# Nanobody variants against the HscB J domain

The target was the J domain of the co-chaperone protein HscB homolog from Aeromonas salmonicida.

Target sequence: NHFELFGLVEGFELDTRKLADTYRQLQTQFHPDRFATAPEREQLVAVQRAAQINDAYTTLKTPLRRAEYLLSL

Starting nanobody, numbered sequentially along the chain: QVQLVETGGGLVQPGGSLRLSCAASGFTFSLYGMGWARQVPGKGLEWVSRISFTGSTYYQDSVKGRFTISRDNAKSTVYLQMNSLKPEDTAVYYCAKEDFDDDGRYELWGQGTQVTVSS

Structure prediction before any mutation:
Amino acid sequence: NHFELFGLVEGFELDTRKLADTYRQLQTQFHPDRFATAPEREQLVAVQRAAQINDAYTTLKTPLRRAEYLLSL
Amino acid sequence: QVQLVETGGGLVQPGGSLRLSCAASGFTFSLYGMGWARQVPGKGLEWVSRISFTGSTYYQDSVKGRFTISRDNAKSTVYLQMNSLKPEDTAVYYCAKEDFDDDGRYELWGQGTQVTVSS
Repeated sequence: NHFELFGLVEGFELDTRKLADTYRQLQTQFHPDRFATAPEREQLVAVQRAAQINDAYTTLKTPLRRAEYLLSL
Repeated sequence: QVQLVETGGGLVQPGGSLRLSCAASGFTFSLYGMGWARQVPGKGLEWVSRISFTGSTYYQDSVKGRFTISRDNAKSTVYLQMNSLKPEDTAVYYCAKEDFDDDGRYELWGQGTQVTVSS
């Protein structure tokens, strides 16, 4: 789930600074450009990982989306 | 060619420690989760521990607090530090590579390394 991607405890209350810092680190680590010389299939996986990280961040950073996500669990 | 090679097994007394290593090659290690499973004599294959592609860790209840999974993406290696070993931990330990999907399937397995805990 999205909390696990960022090493966060599941819950409405979260450390927004840790969320943003971890997102920045993951965004750098899994940016598709880092995998440009990988085989085509793994280039696709890298794009999917970057999208997964971005989606999780946008879901958790706003209280409304975070609350909706928690209810869907 | 895609390979997983486990090392670090052996004979150890109860209460002892071992560190297993699993060297991966032939794929982009950092993109995938990794795990450990074990084949206990007379029982089926048992899940032990998992580490996600972002580094989050998970453990079977029976090993929590005693085993620690970690990964080193620069070396394409996953580790299992096993402390406070018990005779019931005796097994062949297998390293496994997760697929990308969330279906919980491992798509590649290593050869296994024997861990024997006996006085």

All structures and binding changes described here were computed predictions, not experimental observations.

## 1. Y32->G + G33->L

In the binder's CDR1, Y32 grazed target E42, V45 and R49, while G33 had no stable contact. The variant was predicted to associate far less readily than the starting design, which remained the incumbent. It could not be placed reliably on the target. Removing a ring and adding bulk next door may have distorted the loop.

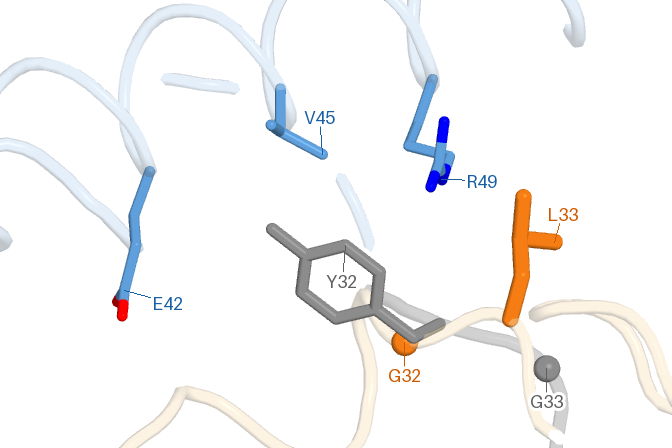
Y32->G + G33->L near target E42, V45 and R49, with old side chains gray, new ones orange and target residues blue. Dashes in these pictures mark polar contacts in a single prediction; the discussion ignores those that don't recur across predictions.

## 2. F53->I + T54->M

In CDR2, F53 lay against target L5, F30, R49 and Q52. T54 touched target L5 and L26 and hydrogen-bonded to the L5 backbone. According to the structural model, the pair greatly decreased binding. No dependable pose emerged, but losing the aromatic ring plausibly contributed.

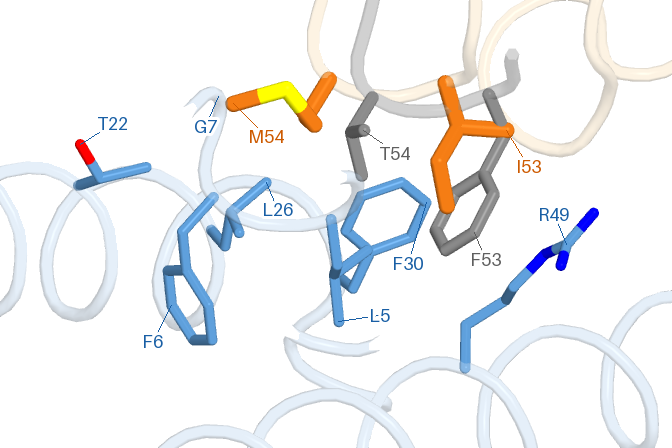
F53->I + T54->M near target L5, L26, F30 and R49.

## 3. F53->L + Y58->L

Leucine replaced both F53, which sat on the patch around target L5 and F30, and Y58, which leaned on target E4 and hydrogen-bonded to it. The computed expectation was weaker binding than the incumbent's. The pose was uncertain. Leucine is hydrophobic, but may have covered these surfaces less well than flat rings did.

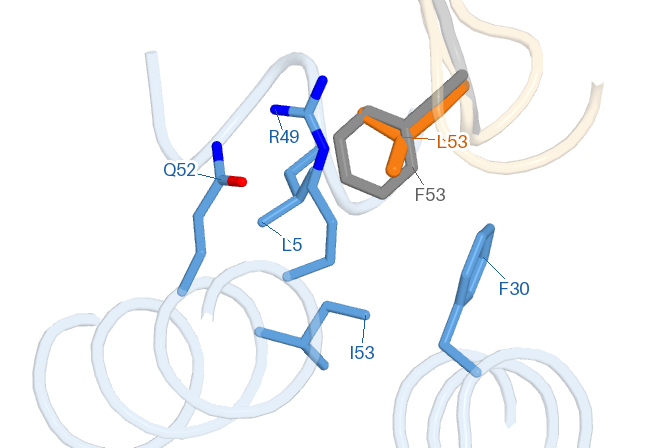
F53->L among target L5, F30, R49, Q52 and I53.

## 4. L31->H + Y58->S

The binder was altered at Y58, the partner of target E4, and at L31 in CDR1, which nestled among target F30, F35, E42, V45 and A46 with its backbone bonded to R49. Its predicted grip was greatly loosened. No clear placement resulted. Polar histidine probably suited the largely nonpolar pocket poorly, though serine could have shared the blame.

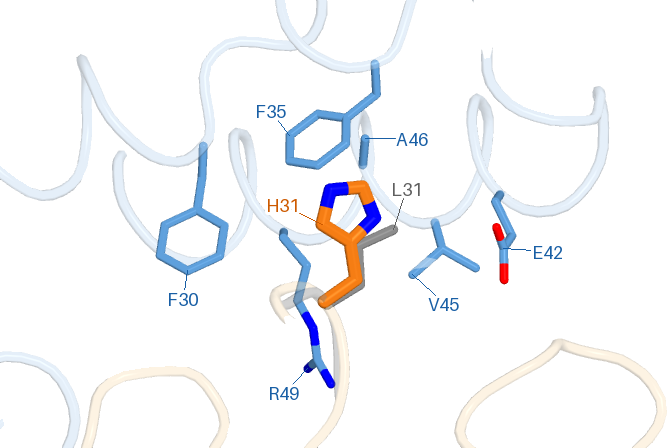
L31->H, overlaid on the earlier pose, near target F30, F35 and V45.

## 5. S30->R + F53->I

S30 in CDR1 only brushed target F30 and F35, whereas F53 rested on target L5, F30, R49 and Q52. The pair seemed to leave predicted affinity far lower. With no reliable pose, any cost of the long, charged arginine could not be separated from that of the missing ring.

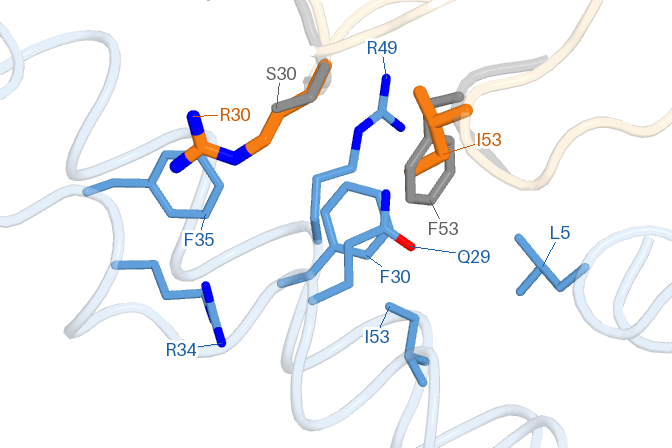
S30->R + F53->I, overlaid on the earlier pose, near target L5, F30, F35 and R49.

## 6. T28->Y + T54->G

T28 in CDR1 touched target F35 and hydrogen-bonded to E42, and T54 sat against target L5 and L26. The variant was predicted to associate less readily than the incumbent. Its contacts were unresolved. Glycine may have cost packing and made CDR2 more flexible.

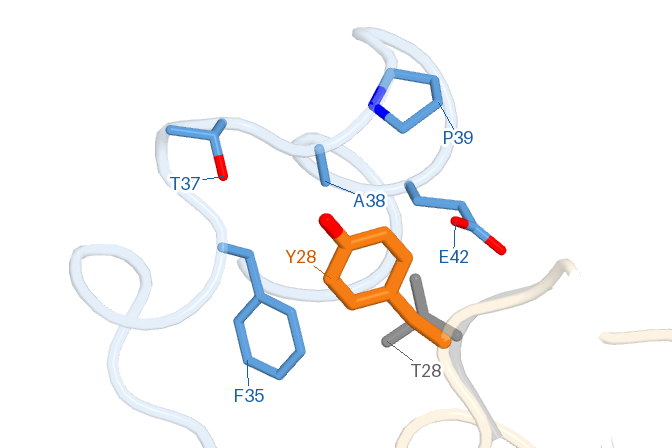
T28->Y near target F35, A38, P39 and E42.

## 7. L31->F + Y58->H

L31 occupied the pocket lined by target F30, F35 and V45, and Y58 met target E4. According to the structural model, these changes decreased binding. The model did not settle on a pose. Phenylalanine kept position 31 nonpolar but may have been too large, and the histidine's share was unknown.

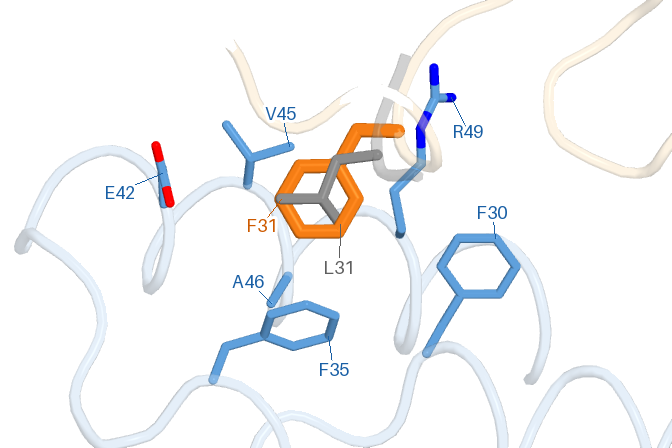
L31->F among target F30, F35, V45 and A46.

## 8. S52->N + Y58->F

In CDR2, S52 had no lasting contact, while Y58 both touched and hydrogen-bonded to target E4. The pair was expected to strengthen binding, and this variant became the incumbent.

F58 still lay against target E4 without the hydrogen bond, and N52 skimmed target E4 and L5. Elsewhere, binder Y32 gained a hydrogen bond to target E42, and binder F53 reached target I53. The tyrosine hydroxyl thus looked dispensable. The benefit may have come from a small resettling of the loops, but neither change could be credited alone.

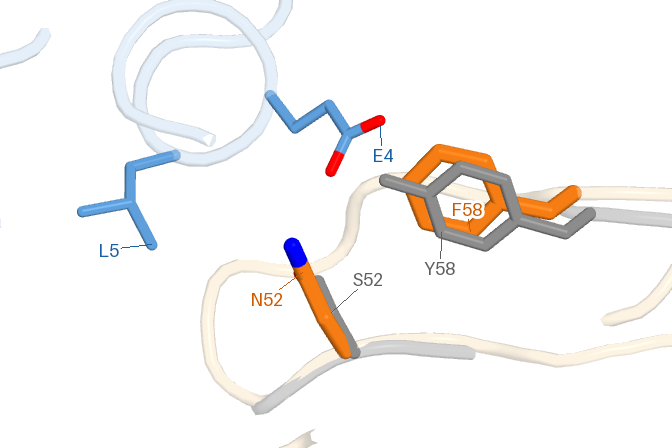
S52->N + Y58->F beside target E4 and L5.

## 9. L31->S + F58->Y

The binder was altered at L31, in the pocket by target F35 and V45, and at F58, which rested on target E4. Its modelled grip became much looser than the new incumbent's. No trustworthy pose remained. Because the starting design had accommodated tyrosine at 58, the likelier cause was small, polar serine leaving the pocket unfilled.

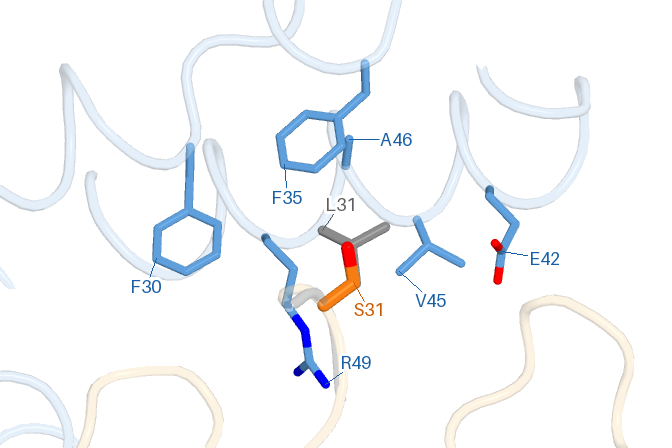
L31->S, overlaid on the earlier pose, near target F30, F35 and V45.

## 10. T28->Y

T28 touched target F35 and E42, bonding to E42 through both side chain and backbone. This change seemed to leave predicted affinity about where it was, and it was not carried forward. Y28 kept the backbone bond and spread onto target A38 and P39, which perhaps offset the lost side-chain bond. By inference, T54->G was the more likely problem in variant 6.

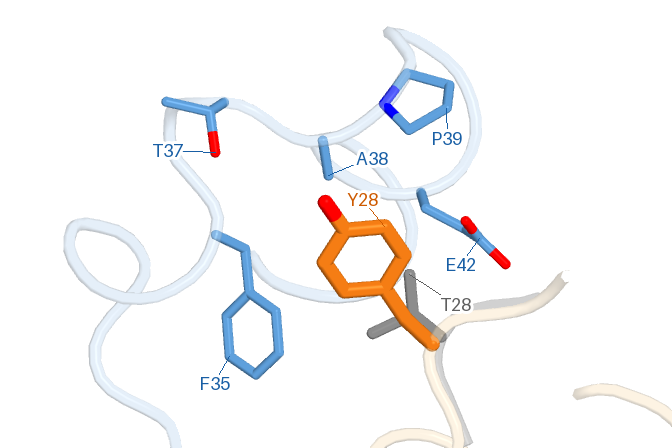
T28->Y beside target F35, A38, P39 and E42.

## 11. T54->G + D99->L

T54 contacted target L5 and L26 and bonded to the L5 backbone, while D99 in CDR3 had no consistent target partner. The variant was predicted to associate less readily than the incumbent.

G54 only grazed target L26 and F30, and L99 found no partner either. Binder F100 and D102 lost their respective backbone hydrogen bond and salt bridge to target R49. Binder E98 gained a salt bridge to that arginine, and binder S56 a bond to the target G7 backbone. Lost packing at 54 was a plausible cause, though the CDR3 rearrangement could also have mattered.

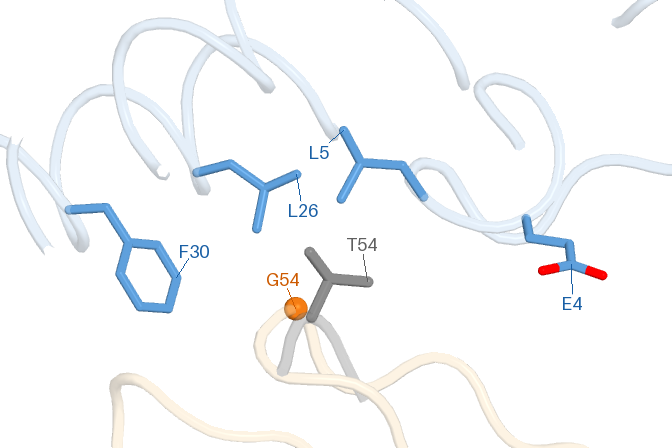
T54->G near target E4, L5, L26 and F30.

## 12. F53->I

In the incumbent, F53 spanned target L5, F30, R49, Q52 and I53. According to the structural model, this single change decreased binding. The isoleucine retained target L5, F30 and R49 but no longer reached Q52 or I53. Hydrophobicity alone was apparently insufficient, and the site seemed to need the breadth of the ring.

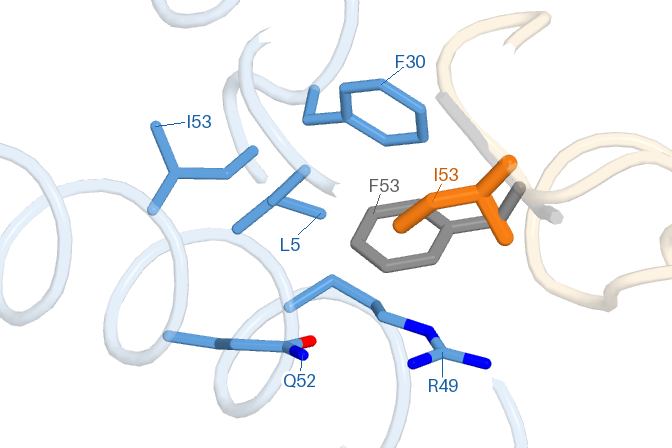
F53->I among target L5, F30, R49, Q52 and I53.

## 13. F100->H

F100 in CDR3 lay along target V45, Q48 and R49, with a backbone hydrogen bond to R49. Binding was expected to be essentially unchanged, and the incumbent stayed. H100 kept the backbone bond and the contact with target V45 but gave up the other packing, suggesting that this packing contributed little.

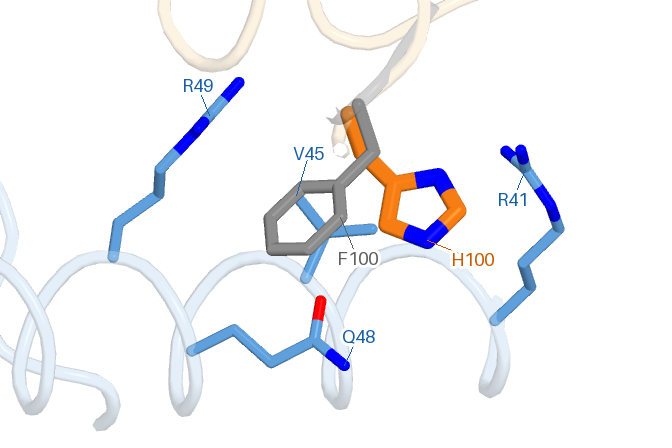
F100->H near target R41, V45, Q48 and R49.

## 14. D102->E + E107->D

The binder was altered in CDR3, where D102 formed a salt bridge with target R49 and E107 had no stable target contact. Its predicted grip was tightened, and both changes passed into the incumbent.

Neither new residue engaged the target steadily. The salt bridge disappeared, as did the backbone bond from binder F100 to target R49. Both changes preserved charge while altering side-chain length, and the contacts did not explain the gain.

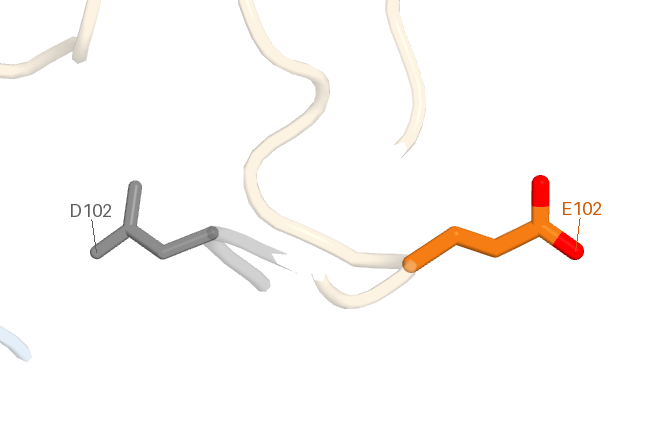
D102->E, with the old binder overlaid on the new pose and no target residue near enough to draw.

## 15. N52->F + F53->S

N52 now hydrogen-bonded to the backbone of target E4, and F53 still covered the patch around target L5 and F30. These changes seemed to leave computed affinity far lower. The variant had no convincing pose. Serine presumably could not fill the patch, and a ring one position earlier evidently did not compensate.

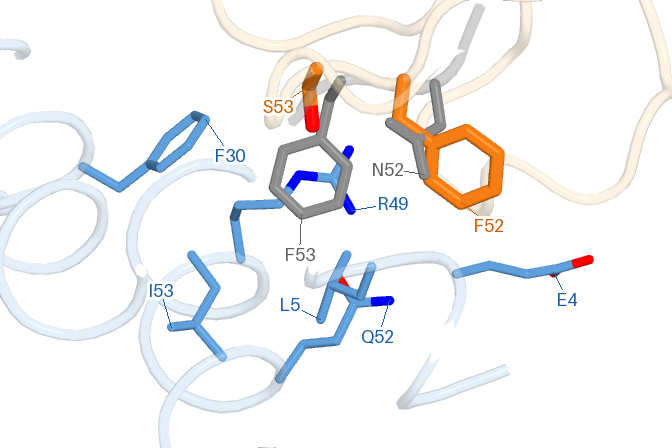
N52->F + F53->S near target E4, L5, F30 and R49.

## 16. T28->Y

This change was repeated on the updated incumbent, where T28 touched target F35 and hydrogen-bonded to E42. The variant was predicted to associate about as readily as the incumbent, so threonine stayed. Tyrosine again kept the backbone bond and exchanged the side-chain bond for contact with target A38 and P39, apparently an even trade.

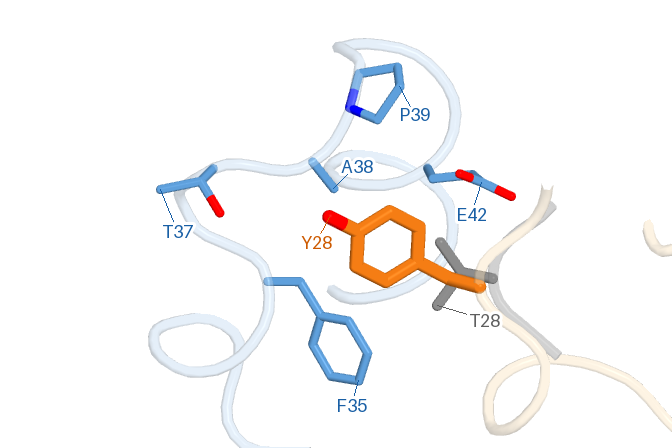
T28->Y with target F35, A38, P39 and E42.

## 17. T28->N + F53->V

T28 met target F35 and E42, while F53 extended from target L5 and F30 to Q52 and I53. According to the structural model, the pair sharply decreased binding. The new contacts could not be assigned. Valine is smaller than the isoleucine that had already fallen short at 53, making it a likely contributor, although asparagine was never tested alone.

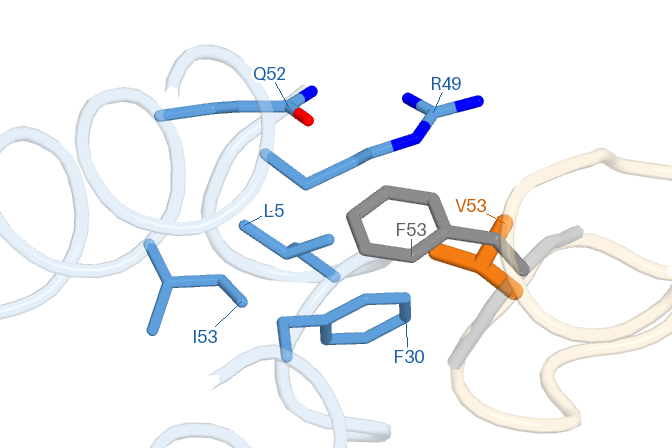
F53->V among target L5, F30, R49, Q52 and I53.

## 18. T54->I

T54 rested on target L5 and L26 and hydrogen-bonded to the L5 backbone. The change was expected to strengthen binding, and the variant became the incumbent.

I54 lost that bond but contacted target F6 and F30 as well as L5 and L26. Binder N52 and S56 gained bonds to the target L5 backbone, with S56 releasing the backbone of target E4. Isoleucine is branched like threonine but larger and nonpolar, so it probably filled this hydrophobic patch better while its neighbours took over the hydrogen bonding.

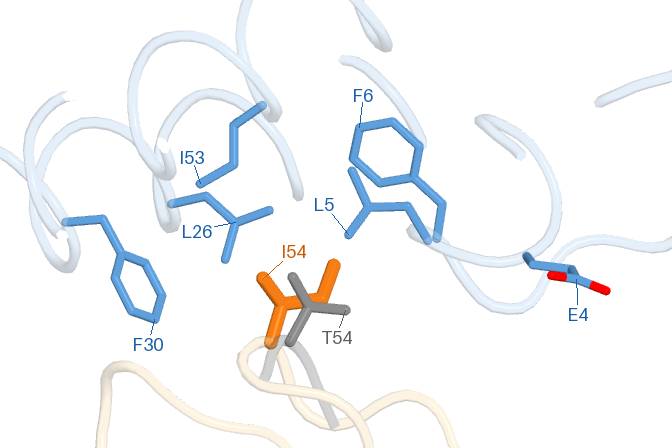
T54->I among target L5, F6, L26 and F30.

## The resulting design

The best design overall carried S52->N + T54->I + Y58->F + D102->E + E107->D. It was predicted to bind far better than the starting design, with moderate confidence in the modelled interface.

Final sequence: QVQLVETGGGLVQPGGSLRLSCAASGFTFSLYGMGWARQVPGKGLEWVSRINFIGSTFYQDSVKGRFTISRDNAKSTVYLQMNSLKPEDTAVYYCAKEDFDEDGRYDLWGQGTQVTVSS

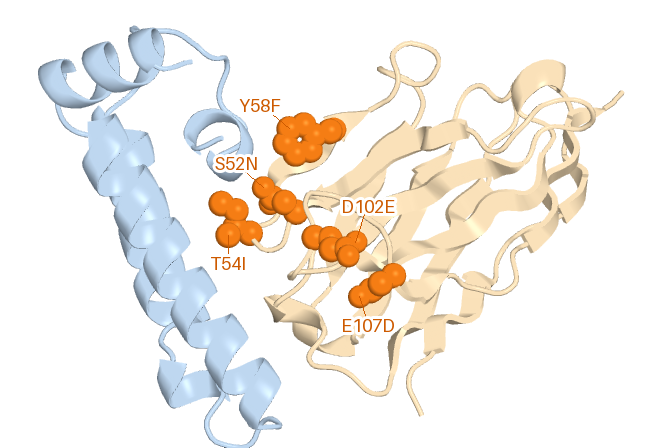
The whole final complex, with the target pale blue, the binder pale orange and side chains that differ from the start as orange spheres.

## What the target wanted from a binder

The predictions favored a hydrophobic core at binder positions 31, 53 and 54. Leucine suited 31, against target F35, V45 and A46, although its replacements were only tested alongside other changes. Phenylalanine at 53 reached across target L5, F30, R49, Q52 and I53, and isoleucine at 54 fitted against target L5, F6, L26 and F30.

Around this core, binder T28 and Y32 hydrogen-bonded to target E42, while binder N52 and S56 held the target backbone around L5. The edges appeared more forgiving: 28 accepted tyrosine, 100 accepted histidine, and phenylalanine served at 58 without a hydroxyl. A salt bridge from binder 102 to target R49 was not required.

The predictions argued against replacing the ring at 53 with a smaller side chain. On the less direct evidence of paired changes, they also disfavored polar or bulkier residues at 31, glycine at 54, and Y32->G + G33->L.